# Side-chain substitutions in a nanobody designed against a PemK/MazF toxin

The target is a PemK/MazF family toxin from a type II toxin-antitoxin system of Bacillaceae. Its binding site consists mainly of strands and neighbouring loops, which present aromatic, aliphatic and basic side chains. The binder is a 117-residue nanobody, numbered sequentially along its chain. All structures and outcomes described here are computational predictions, assessed at the interface, rather than measurements.

Target sequence: MKNKRGEIWYLEINGKRRPVVIISNDNMVVELDRLVATVTSQKARNEFDVVLEDWEKAGLTKPSVVRCSKINTVHYKELLYKIGKLQEQDLERVIKTIRSYF

Starting nanobody sequence: QLQLVESGGGLVQAGGSMRLSCAASGSISSAIMGWHRQAPGKQRELVAAIGREVLNYDDSVKGRFTISRDNTKNTVYLQMNSLKVEDTAVYYCARLDDVFDDPSFYWGQGTQVTVSS

Computed backbone of the complex, before any changes:
């Protein structure tokens, strides 16, 4: 299936465009939607922001942060361009932080 | 200031081929370039995107369309083979310099592609 957990994509929804990381489980059977968290080049604001250690290996051009509180459900066709993929260490931190937010 | 000019559109029979070009007024070497299309009554949709390598194709065009770039000519191409009536749309060139910047896309004027049966 296209658009797997940990992949970073350029999203467009409601005229807004931004990089996001896919956080939903890949075990979706027929679901066309993905759960995503916002990726930003702004600095972390609180404990629910994850500063990426391996942002360059993930395909990003700047030091980057995942805002684990900025979560959206999107249709897979709204994911326009694959930017890259989080390294496993960063993905584990993101998923752990998301779980702690709820 | 930055301009994108599409060309190569027109009328073509189903099953035929056509190549679109997008000439940029400045360097594209560090940009992500893309083709989008808008059919009558529909929203603009992604067709294909390329950075240093191909980044995406829409499922409906995979295997039939090829995006490519020539950085020395500041030009992006869309080779369209096995054209279908459903491919009829205005095709827009898009440029993205940085995924974090706002505004994110620069758009061309569009070129009409009409596929007749």

Initially, binder Ile32, His36, Leu46, Ala49, Leu96 and Phe105 surround target Tyr81. The binder's third complementarity-determining region (CDR3) covers target Tyr10, Pro19 and Lys62, while CDR2 reaches target Lys2 and Trp9.

1. Substituting asparagine 56 to tryptophan in CDR2 is computed to be strongly unfavorable. The asparagine rests against target Trp9 and hydrogen-bonds to target Lys2 and the Leu80 backbone, whereas the variant cannot be placed reliably. The indole is probably too bulky to replace a small amide here.

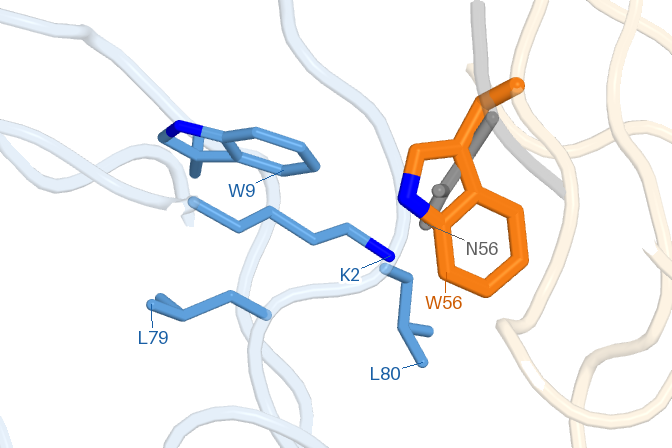
Asparagine 56 (gray) to tryptophan (orange), with the variant laid onto the earlier pose and target Lys2, Trp9 and Leu80 in blue. Dashes in these pictures mark polar contacts in a single prediction; the text counts only contacts that most of the models share.

2. Substituting asparagine 56 to glutamine is computed to be favorable, giving the best design so far. Glutamine keeps the contacts with target Trp9 and Leu80, meets Met1 and adds a hydrogen bond to the Lys82 backbone. The binder shifts, losing its salt bridges to target Lys2 and Lys77. The longer amide's reach along the strand backbone seems to outweigh these losses.

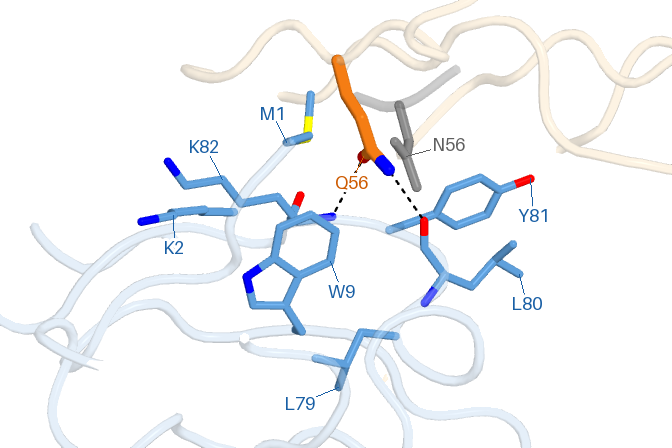
Asparagine 56 to glutamine, with target Met1, Lys2, Trp9, Leu80 and Lys82.

3. On changing leucine 96 to isoleucine in CDR3, predicted affinity falls. Both isomers lie against target Tyr10 and Tyr81, and the variant even gains contacts elsewhere, with target Arg17 and Leu80. The contacts do not explain the decline, and leucine stays.

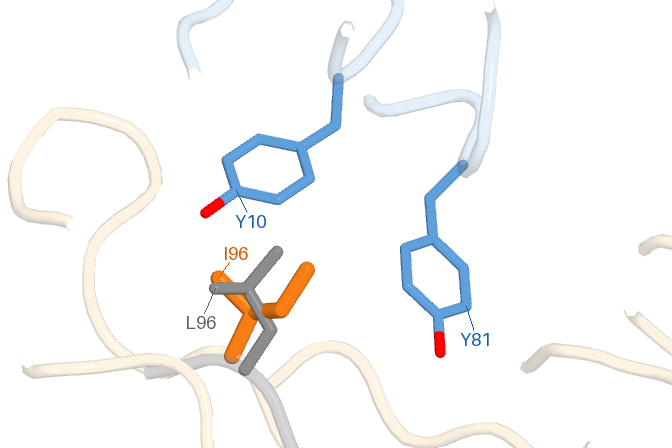
Leucine 96 to isoleucine, with target Tyr10 and Tyr81.

4. With aspartate 98 to glutamine and aspartate 101 to leucine, both in CDR3, the modelled interface deteriorates sharply. Position 98 trades a salt bridge with target Lys62 for contact with Thr61, while position 101, previously free, only grazes target Arg17. Binder Val99 gains a backbone hydrogen bond to target Tyr10 but loses its packing against Tyr10, Pro19 and Ile83. The loop may have rearranged, though neither substitution can be blamed alone.

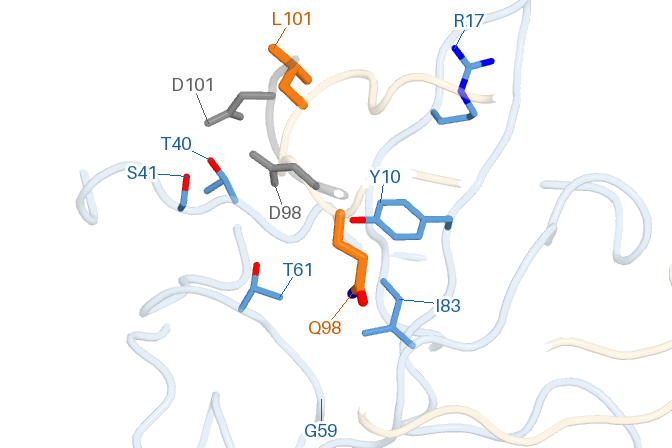
Aspartate 98 to glutamine and aspartate 101 to leucine, with target Tyr10, Arg17, Thr61 and Ile83.

5. The predicted effect of isoleucine 32 to valine, in CDR1, is negative. Valine is one carbon smaller but still touches target Tyr81, so the contacts offer no clear cause. Isoleucine is retained.

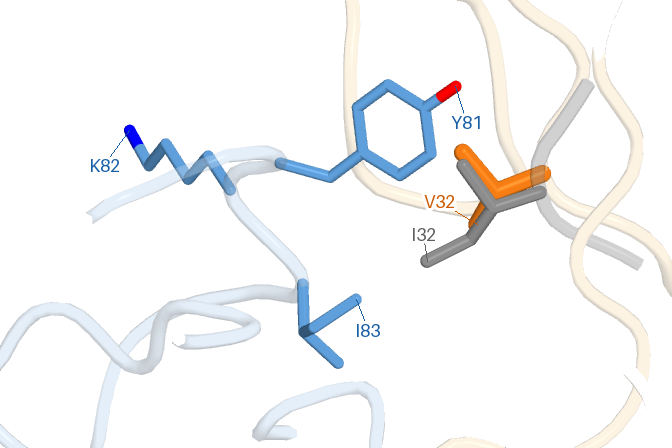
Isoleucine 32 to valine, with target Tyr81, Lys82 and Ile83.

6. Together, glycine 51 to tyrosine and valine 54 to asparagine in CDR2 are predicted to stabilize the complex, and both are carried forward. Where glycine had no steady partner, tyrosine leans on target Ile83 and hydrogen-bonds to the Gly59 backbone. Position 54 loosens its contact with target Lys82, while binder Arg52 now reaches target Gly59 and the Glu56 backbone. A ring tipped with a hydroxyl plausibly suits this mixed surface, but the gain belongs to the pair.

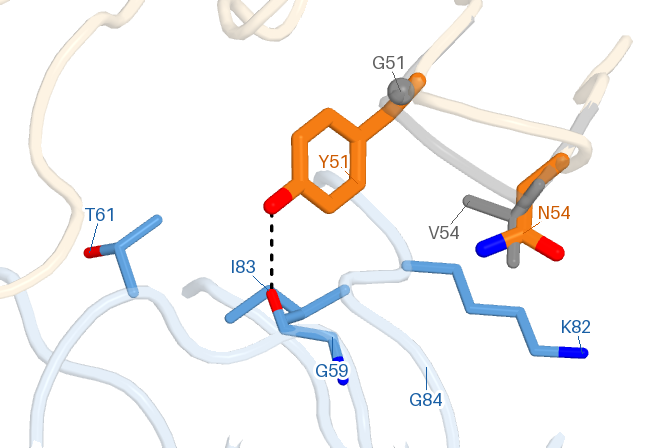
Glycine 51 to tyrosine and valine 54 to asparagine, with target Gly59, Lys82 and Ile83.

7. Repeated in this new background, isoleucine 32 to valine leaves predicted affinity essentially unchanged and is not adopted. Either residue again contacts target Tyr81. Comparison with trial 5 suggests that the cost of a substitution can depend on the surrounding design.

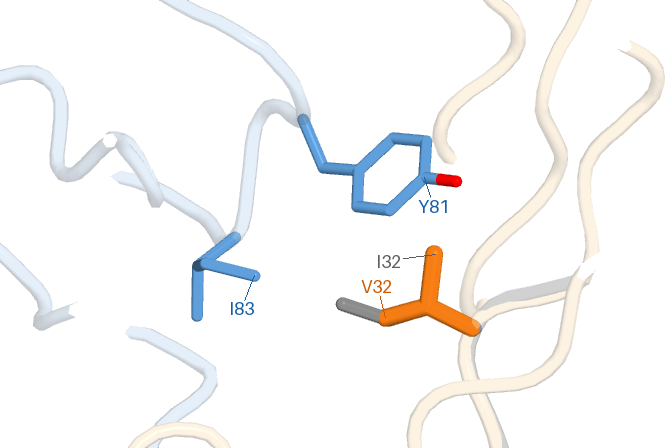
Isoleucine 32 to valine, with target Tyr81 and Ile83.

8. Changing phenylalanine 100 to serine in CDR3 is computed to be roughly neutral. The ring spans target Pro19, Val39, Thr40, Ser41, Leu60 and Lys62, of which serine keeps only Lys62. New hydrogen bonds may compensate, running from the binder backbone at Ser100 and Val99 to target Tyr10 and Thr61, respectively. Phenylalanine remains.

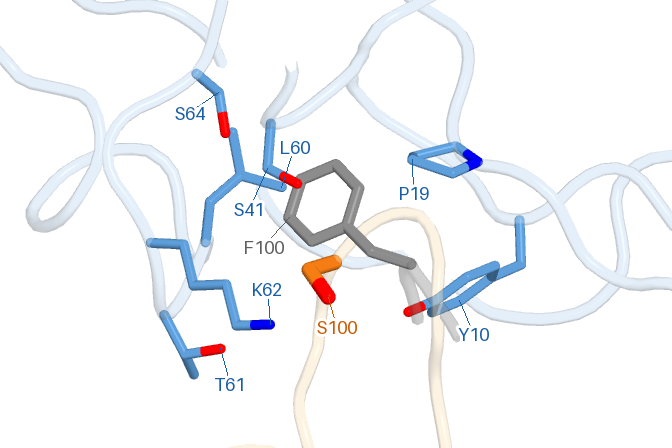
Phenylalanine 100 to serine, with target Tyr10, Pro19, Ser41, Thr61 and Lys62.

9. Glycine 34 to valine, in CDR1, is predicted to destabilize the complex severely. Valine presses against target Tyr81, which glycine only skims, but binder Leu96 loses contact with that ring and binder Leu46 with target Leu80. The added bulk probably disturbs an already close fit.

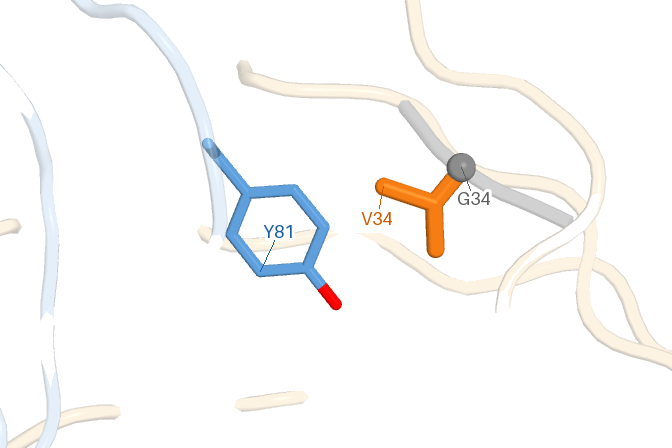
Glycine 34 to valine, with target Tyr81.

10. With aspartate 102 to alanine in CDR3, predicted affinity falls steeply. In the best design so far, this aspartate forms a salt bridge with target Arg17. Alanine has no charge to offer, and the variant finds no dependable binding position, suggesting that the carboxylate helps secure the loop.

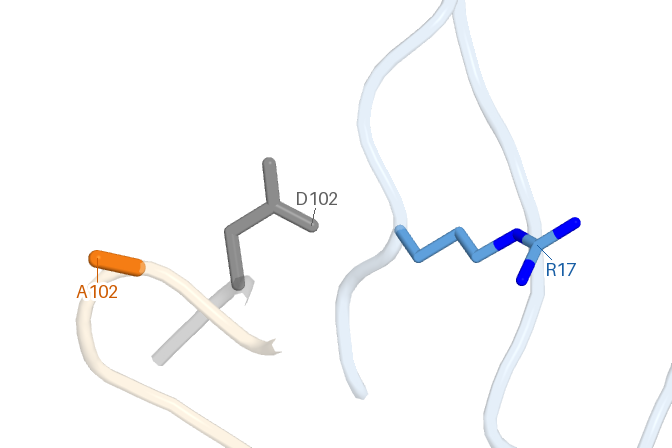
Aspartate 102 to alanine, with target Arg17.

11. Substituting glutamine 56 to tryptophan has a strongly negative predicted effect. Glutamine hydrogen-bonds to the target backbone at Leu80 and Lys82, whereas tryptophan leaves the binder's placement uncertain, as in trial 1. Despite the neighbouring ring of target Trp9, this position appears to prefer a slender polar side chain.

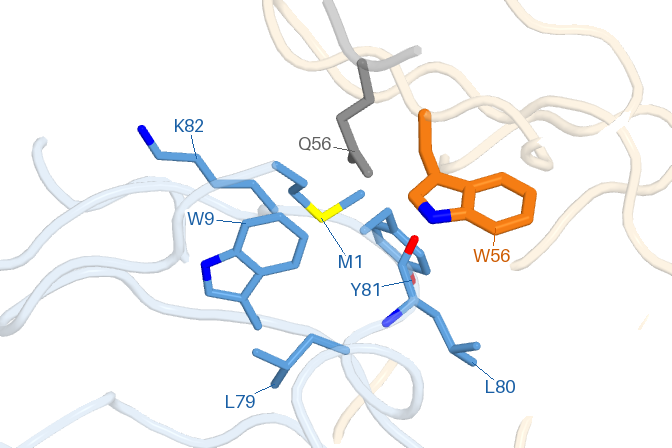
Glutamine 56 to tryptophan, with target Trp9, Leu80, Tyr81 and Lys82.

12. Tyrosine 57 to arginine, in CDR2, makes little difference to the modelled interface and is not kept. Neither residue engages the target consistently, which may explain why the added charge is tolerated.

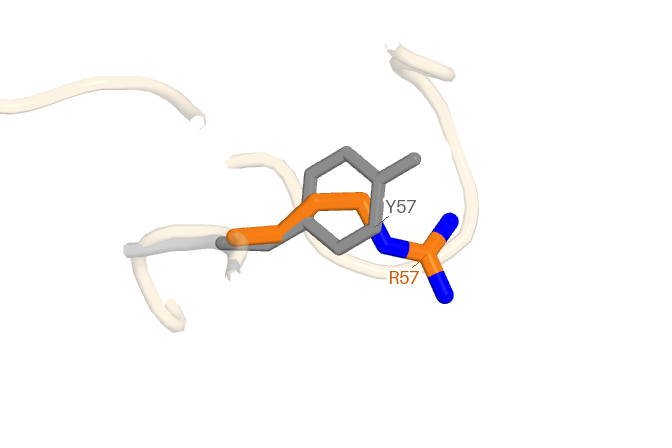
Tyrosine 57 to arginine, with no target residue near enough to draw.

13. Changing tyrosine 51 to glutamine in CDR2 is computed to be highly unfavorable. Glutamine merely brushes target Gly59 and Ile83, without the backbone hydrogen bond, and binder Arg52 loses its hold on target Glu56 and Gly59. The rigid ring therefore seems both to supply contacts and to position its neighbour.

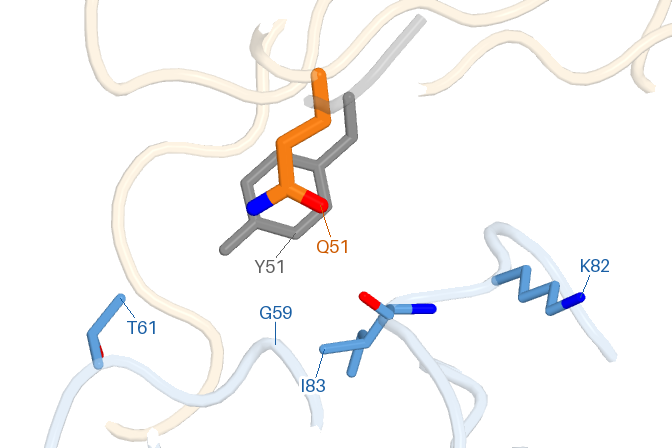
Tyrosine 51 to glutamine, with target Gly59, Thr61, Lys82 and Ile83.

14. On changing proline 103 to arginine in CDR3, predicted affinity rises, and the variant becomes the best design so far. Neither residue has a steady target partner, and packing is lost between binder Gln56 and target Lys82 and between binder Leu96 and target Tyr81. The contacts thus leave the gain unexplained, although relief of proline's backbone constraint is one possibility.

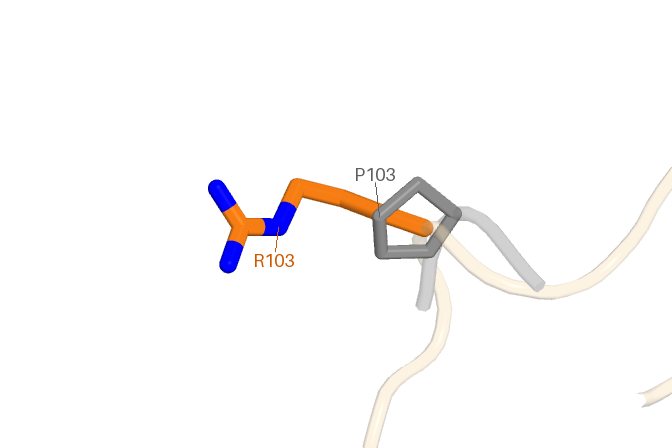
Proline 103 to arginine, with no target residue near enough to draw.

15. Valine 99 to tryptophan, in CDR3, is predicted to destabilize the complex. Tryptophan keeps valine's contacts with target Tyr10, Pro19 and Ile83, adds Leu60 and Thr61, and hydrogen-bonds to the Gly59 backbone. Binder Phe100, however, loses target Leu60. The adjacent rings may compete for space, so wider contact need not mean a better fit.

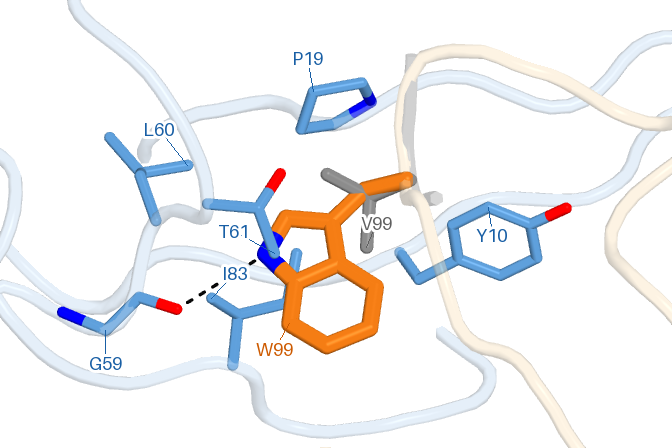
Valine 99 to tryptophan, with target Tyr10, Pro19, Gly59, Leu60 and Ile83.

16. With tyrosine 51 to glycine in CDR2 and valine 99 to phenylalanine in CDR3, the modelled interface deteriorates greatly. Position 51 gives up target Gly59 and Ile83, and position 99 keeps only target Tyr10. The binder shifts, and its framework His36 no longer hydrogen-bonds to target Tyr81. Both the missing ring and the added bulk could contribute, but their effects are not separated.

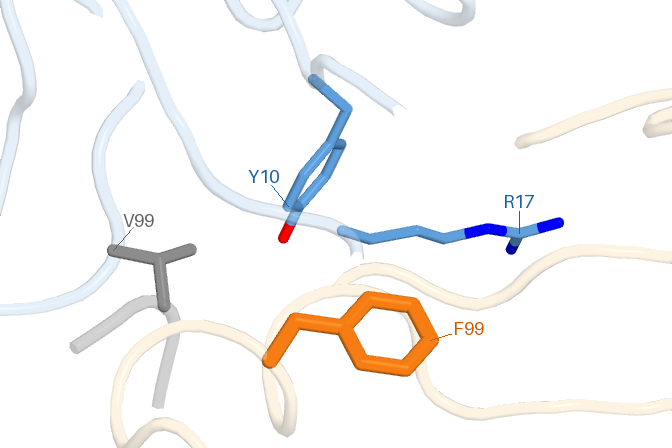
Valine 99 to phenylalanine, with the old binder laid onto the new pose beside target Tyr10 and Arg17.

17. The combined predicted effect of arginine 52 to tyrosine in CDR2 and phenylalanine 100 to arginine in CDR3 is strongly negative. Position 52 disengages from target Glu56 and Gly59. Binder Arg100 keeps target Pro19 and Ser41 and hydrogen-bonds to Ser64, but loses the ring's other contacts. Since serine is tolerated there, loss of the ring alone is an unlikely cause; the change at 52 or a positive charge near target Lys62 may matter more.

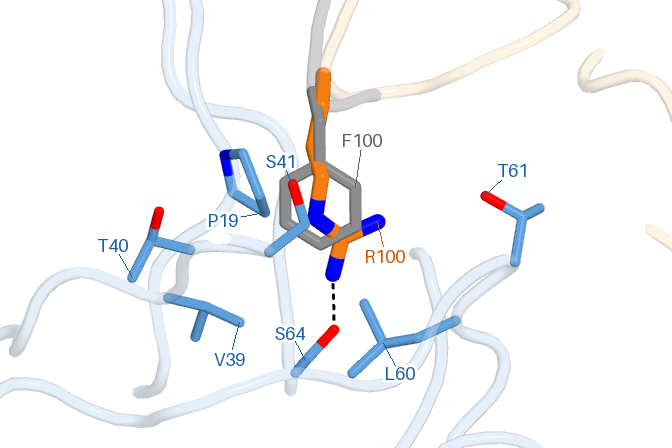
Phenylalanine 100 to arginine, with target Pro19, Val39, Ser41, Leu60 and Ser64.

18. Combining glycine 34 to tyrosine in CDR1 with aspartate 98 to tryptophan in CDR3 is computed to be very unfavorable. No trustworthy arrangement of the complex emerges. Crowding at target Tyr81 and loss of the salt bridge to target Lys62 are both plausible causes, consistent with trials 9 and 4.

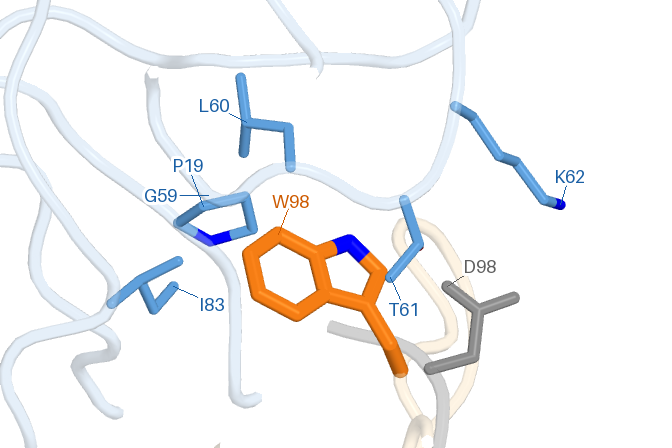
Aspartate 98 to tryptophan, with target Pro19, Leu60, Thr61 and Lys62.

The best design overall is that of trial 14, which carries glycine 51 to tyrosine, valine 54 to asparagine, asparagine 56 to glutamine and proline 103 to arginine. Its interface is modelled with confidence and is predicted to be far better than that of the starting design.

Final nanobody sequence: QLQLVESGGGLVQAGGSMRLSCAASGSISSAIMGWHRQAPGKQRELVAAIYRENLQYDDSVKGRFTISRDNTKNTVYLQMNSLKVEDTAVYYCARLDDVFDDRSFYWGQGTQVTVSS

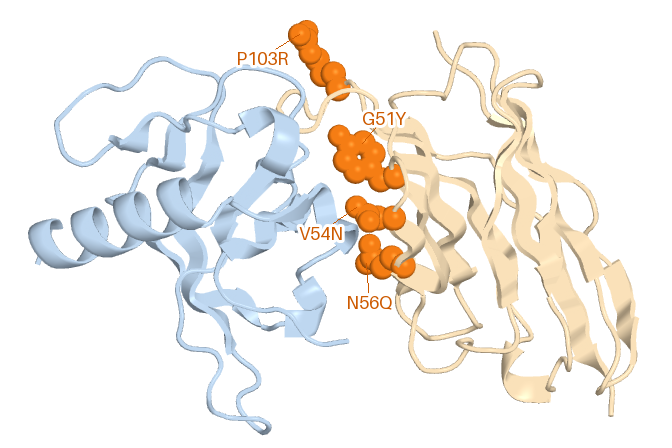
The whole final complex, with the target in pale blue, the binder in pale orange and side chains that differ from the start as orange spheres.

The predictions favor a binder that encloses target Tyr81 and Tyr10 with mostly nonpolar side chains, supplied by Ile32, Leu46, Ala49, Leu96, Val99 and Phe105, together with a hydrogen bond from His36. In CDR2 they favor side chains that reach the target backbone: tyrosine at 51, arginine at 52 and glutamine at 56. In CDR3 they favor arginine over proline at 103, and keeping the aspartates at 98 and 102. Binder Asp98 pairs with target Lys62, though it is never changed alone, and the Asp102 bridge to target Arg17 appears in an intermediate design but is not among the final contacts. Binder positions 57 and 100 tolerate arginine and serine, respectively. The predictions argue against added bulk at Gly34, tryptophan at 56 or 99, isoleucine at 96 and loss of the tyrosine at 51.